# Designing an antibody against a DUF6673 domain-containing protein

The target, a DUF6673 domain-containing protein: MQINGVTLNFSFFDPDFEEGKKAYLKELEEISKLGDTGTEPDAIRQQCDTVKHLFDVTFGEGTGEKVCGTGHDHLLCLEAYEALLNEQIRQCERYRAVKERLGMKGTE

The starting Fv, numbered sequentially along its heavy (H:) and light (L:) chains, with target residues left unprefixed: VH: QVQLVQSGAEVKKPGSSVKVSCKASGYDSPLGWINWVRQAPGQGLEYLGIIFLQTGNPNYNEKFKGRVTITADKSTSTAYMELSSLRSEDTAVYYCAREVVLGFGTRKGFDVWGQGTMVTVSS VL: DVVMTQSPLSLPVTLGQPASISCRSSQSLVSSSGKNYLYWFQQRPGQSPRRLIYQGSNLDSGVPDRFSGSGSGTDFTLKISRVEAEDVGVYYCMQDYQQPVTFGQGTKLEIK

Backbone model:
């Protein structure tokens, strides 16, 4: 996939992505525990740094800055986060659909 | 669409344990939390705890800490709630309920509920 | 724990008339960005609860527009503009702003 011109190996059902997948899901769990921190500048910076950290643990250190830039552009960071979540959702639906068409039942 | 299917009704004696299962099918969210709620006959809703299905990391209502154990088997997309040291006041319908949480204040509450599991505790 | 108090606990209503249910929390449920972590559920007889309203006032998909939610902070209201026979059941408010999640006592809506 690509986000802001950055090519990312986000392959949720590829065993070679297993370490990235585990780090991604662990970080999503931590993000889900975050309350509403508001829209003050410090809250925006924290949210942006959180998104950059998600990319770093998933794809490697420095990826968050490549995708989101070196600053704290809230729109850019939130769009990158949304794009990543939507890609996971898309891959999960594609996987489920193809297994159903092939008559495969089992673990997800 | 996500469906939550729970295990069947149980009759238990005081002092024993019960384990209720909740199988999620059609899972389509990256942030899948399974919550457990119970309802005694003719009474309101009472929260037990939560688990993130994909990591198996639980959190409990302090009222039930030490008696409730919530676990997950991500290979079968199934959450489990075990309540130990059962008493007659634990007689209730036990529900599982999903919440999708995307972070940054996006909690929308429990959007999908299981059908409920009646647990009867009697001598 | 956040205490959720519903009023009334029993609500007999004539078919086609409006109904109103109050929910009051012991602590504010509004965040610094103005979101209210208050939810409304309907439980029809013999059924599981069903989400009606999320975050104070947002109508869930597939819920009739005769249902509405309002209020902020500590005082919230669920309204049904014209009660229908299918609306019979128990209505619960819920908060998930602070752990543990807590529910109101429920309001039993009946057709008189």
């Amino acid at each position: 996939m690509q986000i802001n011109g950055v090519t990312l190996n986000f392959s949720f059902f590829d065993p070679d992505f297993e370490e990235g997948k585990k780090a991604y899901l662990k970080e999503l769990e931590e993000i889900s525990k975050l309350g509403d921190t508001g829209t003050e500048p410090d809250a925006i910076r924290q949210q942006c740094d959180t998104v950059k950290h998600l990319f770093d643990v998933t794809f490697g250190e420095g990826t968050g800055e490549k995708v989101c830039g070196t600053g704290h552009d809230h729109l850019l960071c939130l769009e990158a986060y949304e794009a990543l979540l939507n890609e996971q959702i898309r891959q999960c639906e594609r996987y489920r659909a193809v297994k159903e068409r092939l008559g495969m039942k089992g673990t997800e | 669409q996500v469906q939550l299917v729970q295990s069947g009704a149980e009759v238990k004696k005081p002092g024993s344990s019960v384990k209720v299962s909740c199988k999620a099918s059609g899972y389509d969210s990256p942030l899948g939390w399974i919550n457990w709620v119970r309802q005694a006959p003719g009474q309101g809703l009472e929260y037990l705890g939560i688990i993130f299905l994909q990591t198996g990391n639980p959190n409990y209502n302090e009222k039930f800490k030490g008696r409730v154990t919530i676990t997950a088997d991500k290979s079968t997309s199934t959450a489990y709630m075990e309540l130990s040291s059962l008493r007659s006041e634990d007689t209730a319908v036990y529900y599982c309920a999903r919440e999708v949480v995307l972070g940054f204040g996006t909690r929308k509450g429990f959007d999908v509920w299981g059908q409920g599991t009646m647990v009867t505790v009697s001598s | 724990d956040v205490v959720m108090t519903q009023s009334p606990l029993s609500l007999p209503v004539t078919l086609g008339q409006p109904a109103s249910i109050s929910c009051r929390s012991s602590q504010s449920l509004v965040s610094s960005s103005g979101k209210n972590y208050l939810y409304w559920f309907q439980q029809r007889p013999g059924q599981s609860p069903r989400r009606l309203i999320y975050q104070g006032s947002n109508l869930d998909s597939g819920v009739p527009d005769r249902f509405s939610g309002s209020g902020s902070g500590t005082d919230f209201t669920l309204k049904i503009s014209r009660v229908e026979a299918e609306d019979v059941g128990v209505y619960y408010c819920m908060q998930d702003y602070q752990q543990p999640v807590t529910f109101g006592q429920g309001t039993k809506l009946e057709i008189k």

All structures and binding outcomes here are computed predictions rather than measurements.

## The heavy-chain loops and their light-chain neighbours

Problem: H:Asp28, in CDR-H1, only grazes the target's Ile89. What does isoleucine in its place do?

Solution: Predicted affinity rises, and this candidate becomes the reference, the design on which further changes are made. Isoleucine finds no steady partner, but H:Leu31 gains contact with Leu85, while H:Trp33 loses its hydrogen bond to Ser32. The benefit may be indirect.

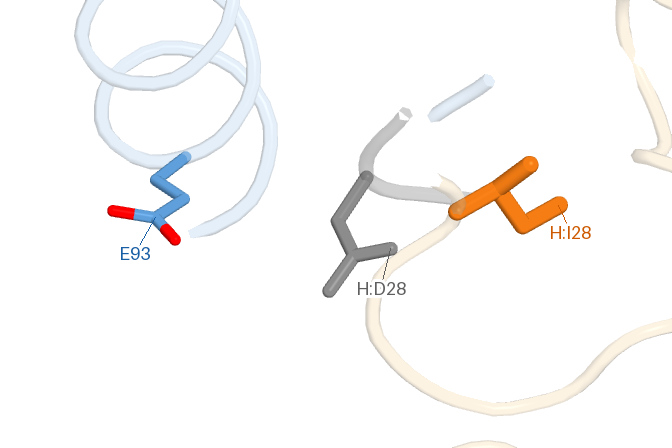
Isoleucine (orange) in place of H:Asp28 (gray), with the target's Glu93 (blue). Only one of the repeated predictions is pictured each time, with dashes for its possible hydrogen bonds; the discussion ignores those that don't recur across predictions.

Problem: H:Thr55 touches Leu25 and hydrogen-bonds to Glu29; H:Phe104 nestles among Ile31, Gln47, Thr50, Val51 and Tyr81. L:Ser32 bonds to Gly38's backbone, and L:Tyr37 rests against Asp36. What follows from lysine, glutamate, glutamine and histidine in their respective places?

Solution: The modelled interaction gets far weaker, so the reference stays. The antibody sits differently: H:Glu104 meets Phe13 and Glu108, L:His37 meets Glu108, and the other two lack steady contacts. Putting charge into a largely nonpolar pocket is a plausible cause, though no change is isolated.

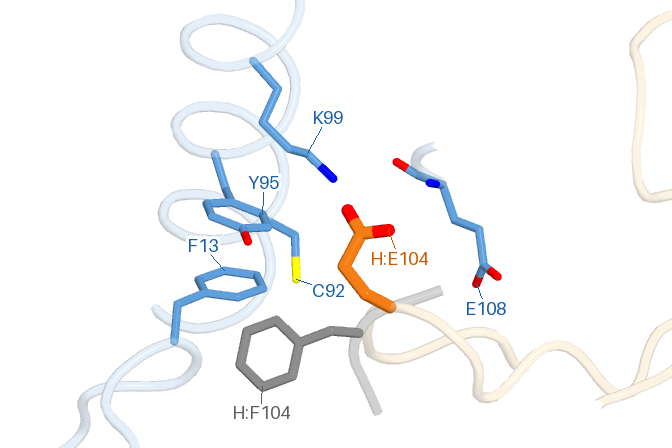
Glutamate in place of H:Phe104 near Phe13 and Glu108, with the old binder overlaid on the new pose.

Problem: H:Gln54, in CDR-H2, lies against Leu25. How does tyrosine fare in its place?

Solution: Predicted affinity falls, and glutamine stays. Tyrosine touches the same leucine, so the contacts leave the loss unexplained.

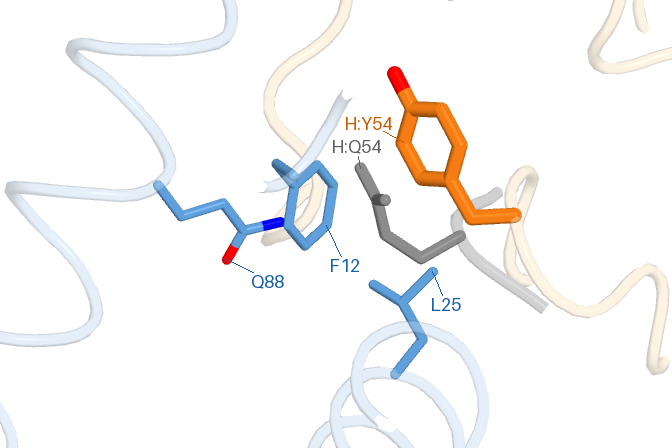
Tyrosine in place of H:Gln54, with Phe12, Leu25 and Gln88.

## Around the target's Ser32 to Gly38

Problem: L:Lys35, in CDR-L1, brushes Asp36. What about arginine in its place?

Solution: Predicted affinity holds about level, and the change is not kept. Arginine forms a salt bridge with Asp36, perhaps offset by the cost of drawing both charges out of water.

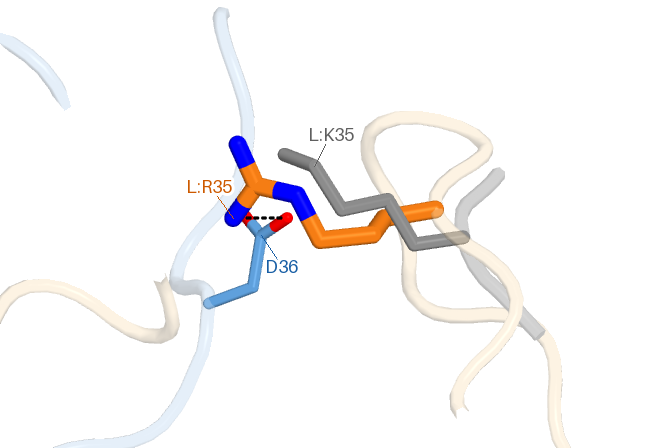
Arginine in place of L:Lys35, beside Asp36.

Problem: H:Val101, in CDR-H3, leans on the target's Ser32, while L:Ser32 bonds to Gly38's backbone. What happens with serine in place of H:Val101 and lysine in place of L:Ser32?

Solution: The modelled interaction gets stronger, and both enter the reference. H:Ser101 hydrogen-bonds to the backbone of the target's Ser32, and L:Lys32 lies against Thr37. A small hydroxyl may suit that backbone, and lysine the nearby acidic loop, but their contributions cannot be separated.

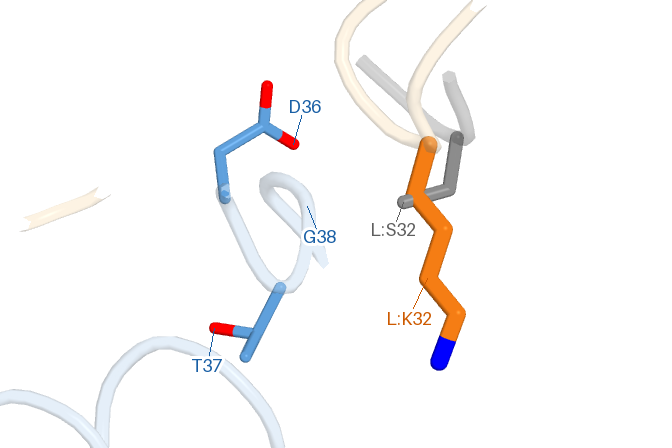
Lysine in place of L:Ser32, with Asp36, Thr37 and Gly38.

Problem: L:Lys35 still only skims Asp36. What does arginine in its place do in this new reference?

Solution: Again, predicted affinity hardly moves, and lysine remains. The same salt bridge appears, suggesting that it adds little in either setting.

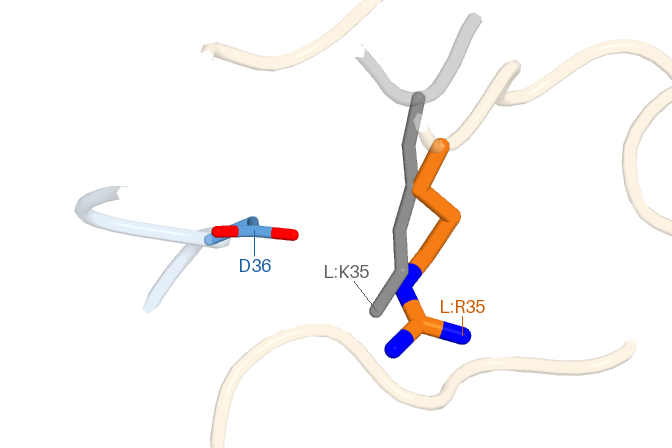
Arginine in place of L:Lys35, with Asp36.

## In and around CDR-H3 and CDR-H1

Problem: H:Glu99, at the base of CDR-H3, has no steady target contact. What comes of neutral glutamine in its place?

Solution: The modelled interaction is about as strong as before, and the reference stands. Glutamine also lacks a target partner, although L:Lys35 now forms a salt bridge with Asp36.

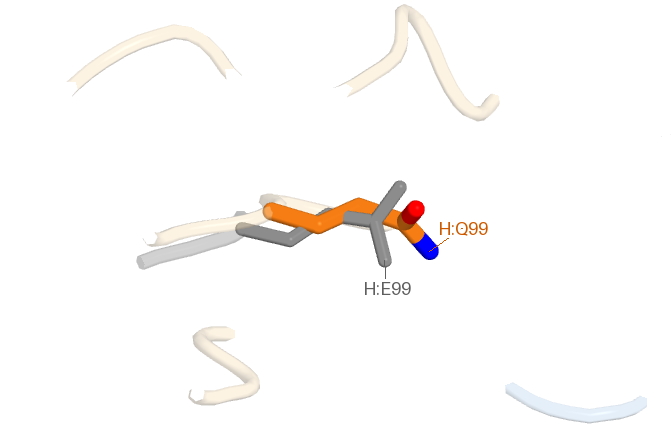
Glutamine in place of H:Glu99, with no target residue close enough to show.

Problem: H:Tyr27, in CDR-H1, rests against Glu93. How does histidine in its place compare?

Solution: Predicted affinity is essentially unchanged, so tyrosine stays. Histidine keeps the contact and adds a hydrogen bond to Glu93, which may merely replace one made with water.

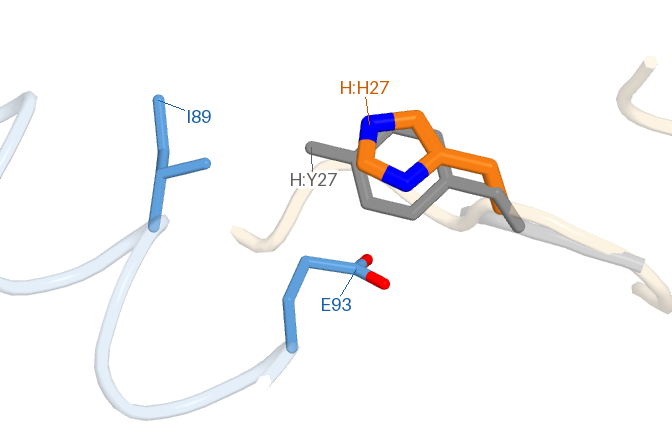
Histidine in place of H:Tyr27, with Ile89 and Glu93.

Problem: H:Gly105 makes a backbone-to-backbone hydrogen bond with Leu34, and L:Tyr37 lightly touches Asp36. What if a candidate has glutamate in place of the glycine and arginine in place of the tyrosine?

Solution: The modelled interaction weakens, and neither is kept. Glutamate only grazes Gly35 and Asp36, the Leu34 bond is gone, and arginine has no steady partner. H:Trp33 also loses Glu29, and H:Ser101 its bond to Ser32. The loop may need glycine's small size, though arginine could share the blame.

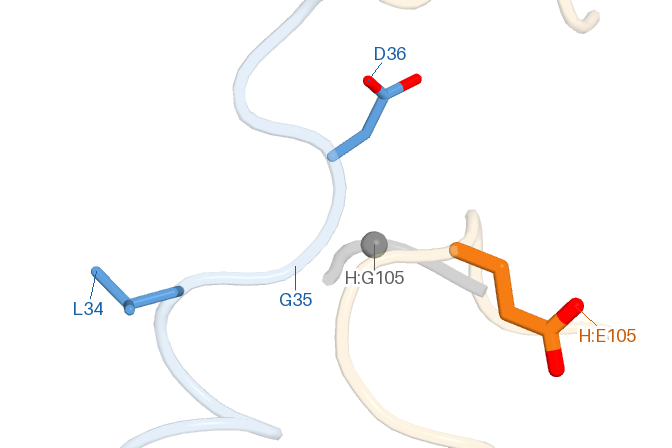
Glutamate in place of H:Gly105, with Leu34, Gly35 and Asp36.

Problem: H:Leu102 bonds through its backbone to Tyr81, while H:Ile28 and CDR-L3's L:Tyr97 make no lasting target contact. What results from glutamine in place of H:Leu102, proline in place of H:Ile28 and phenylalanine in place of L:Tyr97?

Solution: Predicted affinity rises, and all three carry forward. H:Gln102 keeps the backbone bond, H:Pro28 just reaches Arg96, and L:Phe97 remains unengaged; H:Ser101 loses its bond to Ser32. Proline might stiffen CDR-H1, but the contacts do not explain the gain.

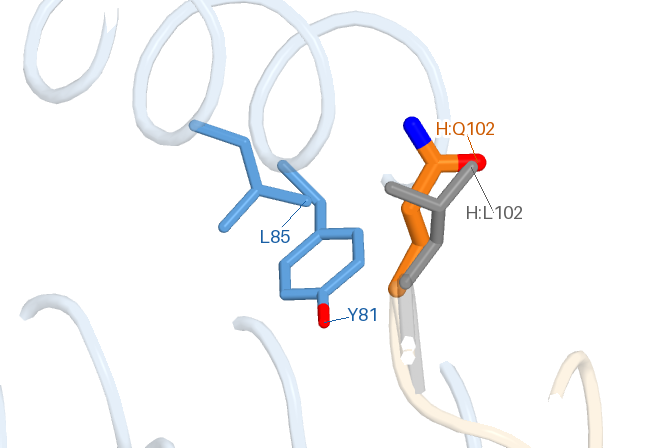
Glutamine in place of H:Leu102, with Tyr81 and Leu85.

Problem: Consider alanine in place of H:Gly32, glutamine in place of H:Glu99, isoleucine in place of H:Val100 and serine in place of H:Thr106. None of the old residues steadily touches the target. How does this candidate fare?

Solution: A stronger modelled interaction makes it the reference. The new residues make no steady contacts either, and H:Leu31 leaves Leu85. Better support for the loops is one possibility. Glutamine alone made little difference earlier, which points to the other changes or the combination.

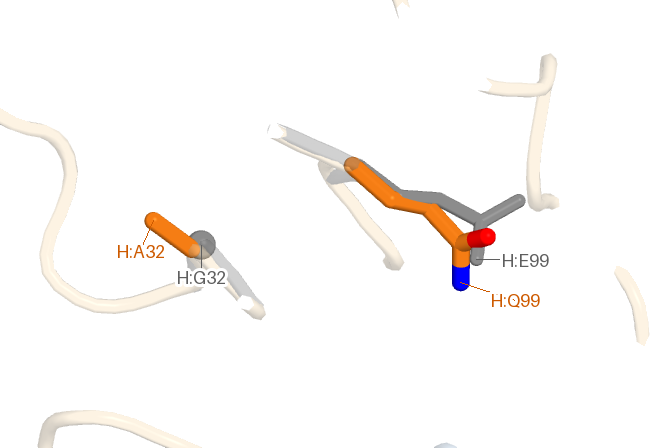
Alanine in place of H:Gly32 and glutamine in place of H:Glu99, with no target residue near enough to draw.

## The Glu29 helix and its surroundings

Problem: H:Gly26 grazes Arg96, H:Trp33 spans Glu29, Ser32 and Lys33, H:Thr55 touches Leu25 and bonds to Glu29, and L:Lys32 meets Thr37. What do glutamate, tyrosine, alanine and serine do in their respective places?

Solution: Predicted affinity falls steeply, and the candidate is dropped. H:Tyr33 holds only Ser32, with a hydrogen bond; H:Ala55 scarcely reaches Glu29; H:Glu26 has no steady partner; and L:Ser32 skims Asp36 through Gly38. New contacts, H:Tyr27 with Cys92 and framework H:Lys74 with Glu108, apparently cannot offset the thinner coverage of the helix.

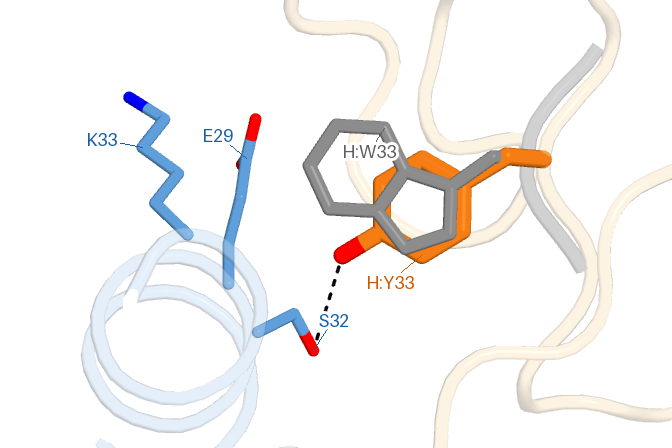
Tyrosine in place of H:Trp33, with Glu29, Ser32 and Lys33.

Problem: H:Asn59, in CDR-H2, has no steady hold on the target. What does tyrosine in its place bring?

Solution: The modelled interaction stays much the same, and asparagine is retained. Tyrosine hydrogen-bonds to Glu29 and Lys33 and lies against the latter, while H:Lys74 no longer sits near the like-charged Lys21. These favorable-looking contacts do not account for the flat result.

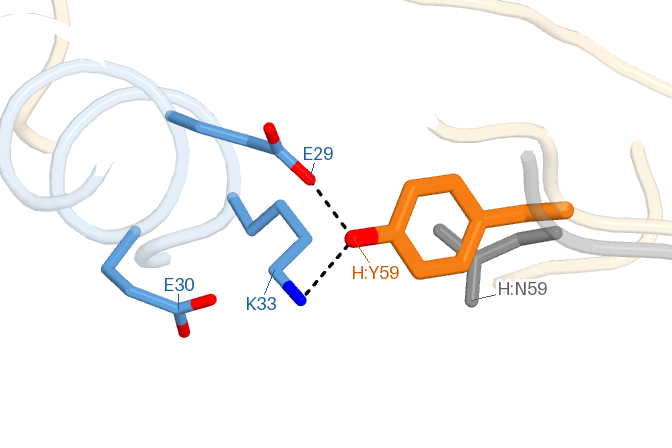
Tyrosine in place of H:Asn59, with Glu29, Glu30 and Lys33.

Problem: H:Asn59 remains unengaged, while H:Phe104 fills its pocket, now including Leu34, and bonds backbone to backbone with Ile31. What about tryptophan in place of H:Asn59 and asparagine in place of H:Phe104?

Solution: The modelled interaction gets much weaker, and neither change survives. H:Trp59 finds no steady partner and H:Asn104 retains only Gln47. Elsewhere, contacts with Leu28 and Ser32 are gained and one with Cys92 is lost. Emptying the pocket is the likeliest cause, since both candidates lacking this phenylalanine fare badly, although each carries other changes.

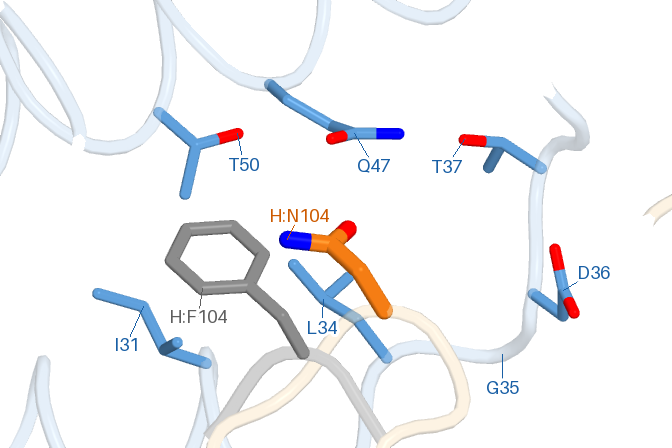
Asparagine in place of H:Phe104, with Ile31, Leu34, Gln47 and Thr50.

## The whole interface

The best design carries H:Pro28, H:Ala32, H:Gln99, H:Ile100, H:Ser101, H:Gln102, H:Ser106, L:Lys32 and L:Phe97, and its predicted affinity is far above the starting Fv's.

Its sequence: VH: QVQLVQSGAEVKKPGSSVKVSCKASGYPSPLAWINWVRQAPGQGLEYLGIIFLQTGNPNYNEKFKGRVTITADKSTSTAYMELSSLRSEDTAVYYCARQISQGFGSRKGFDVWGQGTMVTVSS VL: DVVMTQSPLSLPVTLGQPASISCRSSQSLVSKSGKNYLYWFQQRPGQSPRRLIYQGSNLDSGVPDRFSGSGSGTDFTLKISRVEAEDVGVYYCMQDFQQPVTFGQGTKLEIK

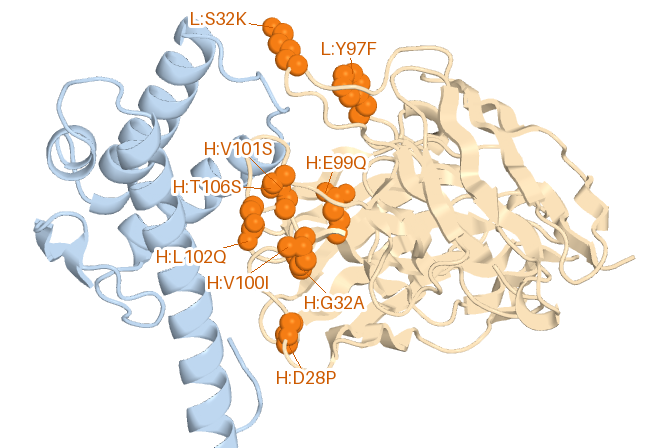
The final complex, with the target pale blue, the binder pale orange and the changed side chains as orange spheres.

The predictions favor a hydrophobic aromatic ring at H:Phe104, among Ile31, Leu34, Val51 and Tyr81. Around it, H:Gln102 and a small H:Gly105 supply backbone hydrogen bonds, and H:Ser101 again bonds to Ser32 in the final model. Along the Glu29 helix, they favor the broad ring of H:Trp33, with H:Phe52 alongside and polar H:Thr55 and H:Asn57 bonding to Glu29. H:Pro30 covers Gln88, Ile89 and Cys92, while the hydroxyls of L:Ser31 and L:Ser33 hold Asp36 and L:Lys32 meets Thr37.

They disfavor tyrosine in place of H:Gln54, and combinations that make H:Phe104 polar, enlarge H:Gly105, or shrink H:Trp33 and H:Thr55. Extra polar bonds at the rim bring little on their own, so the predictions favor preserving the central contacts while varying the loop residues around them.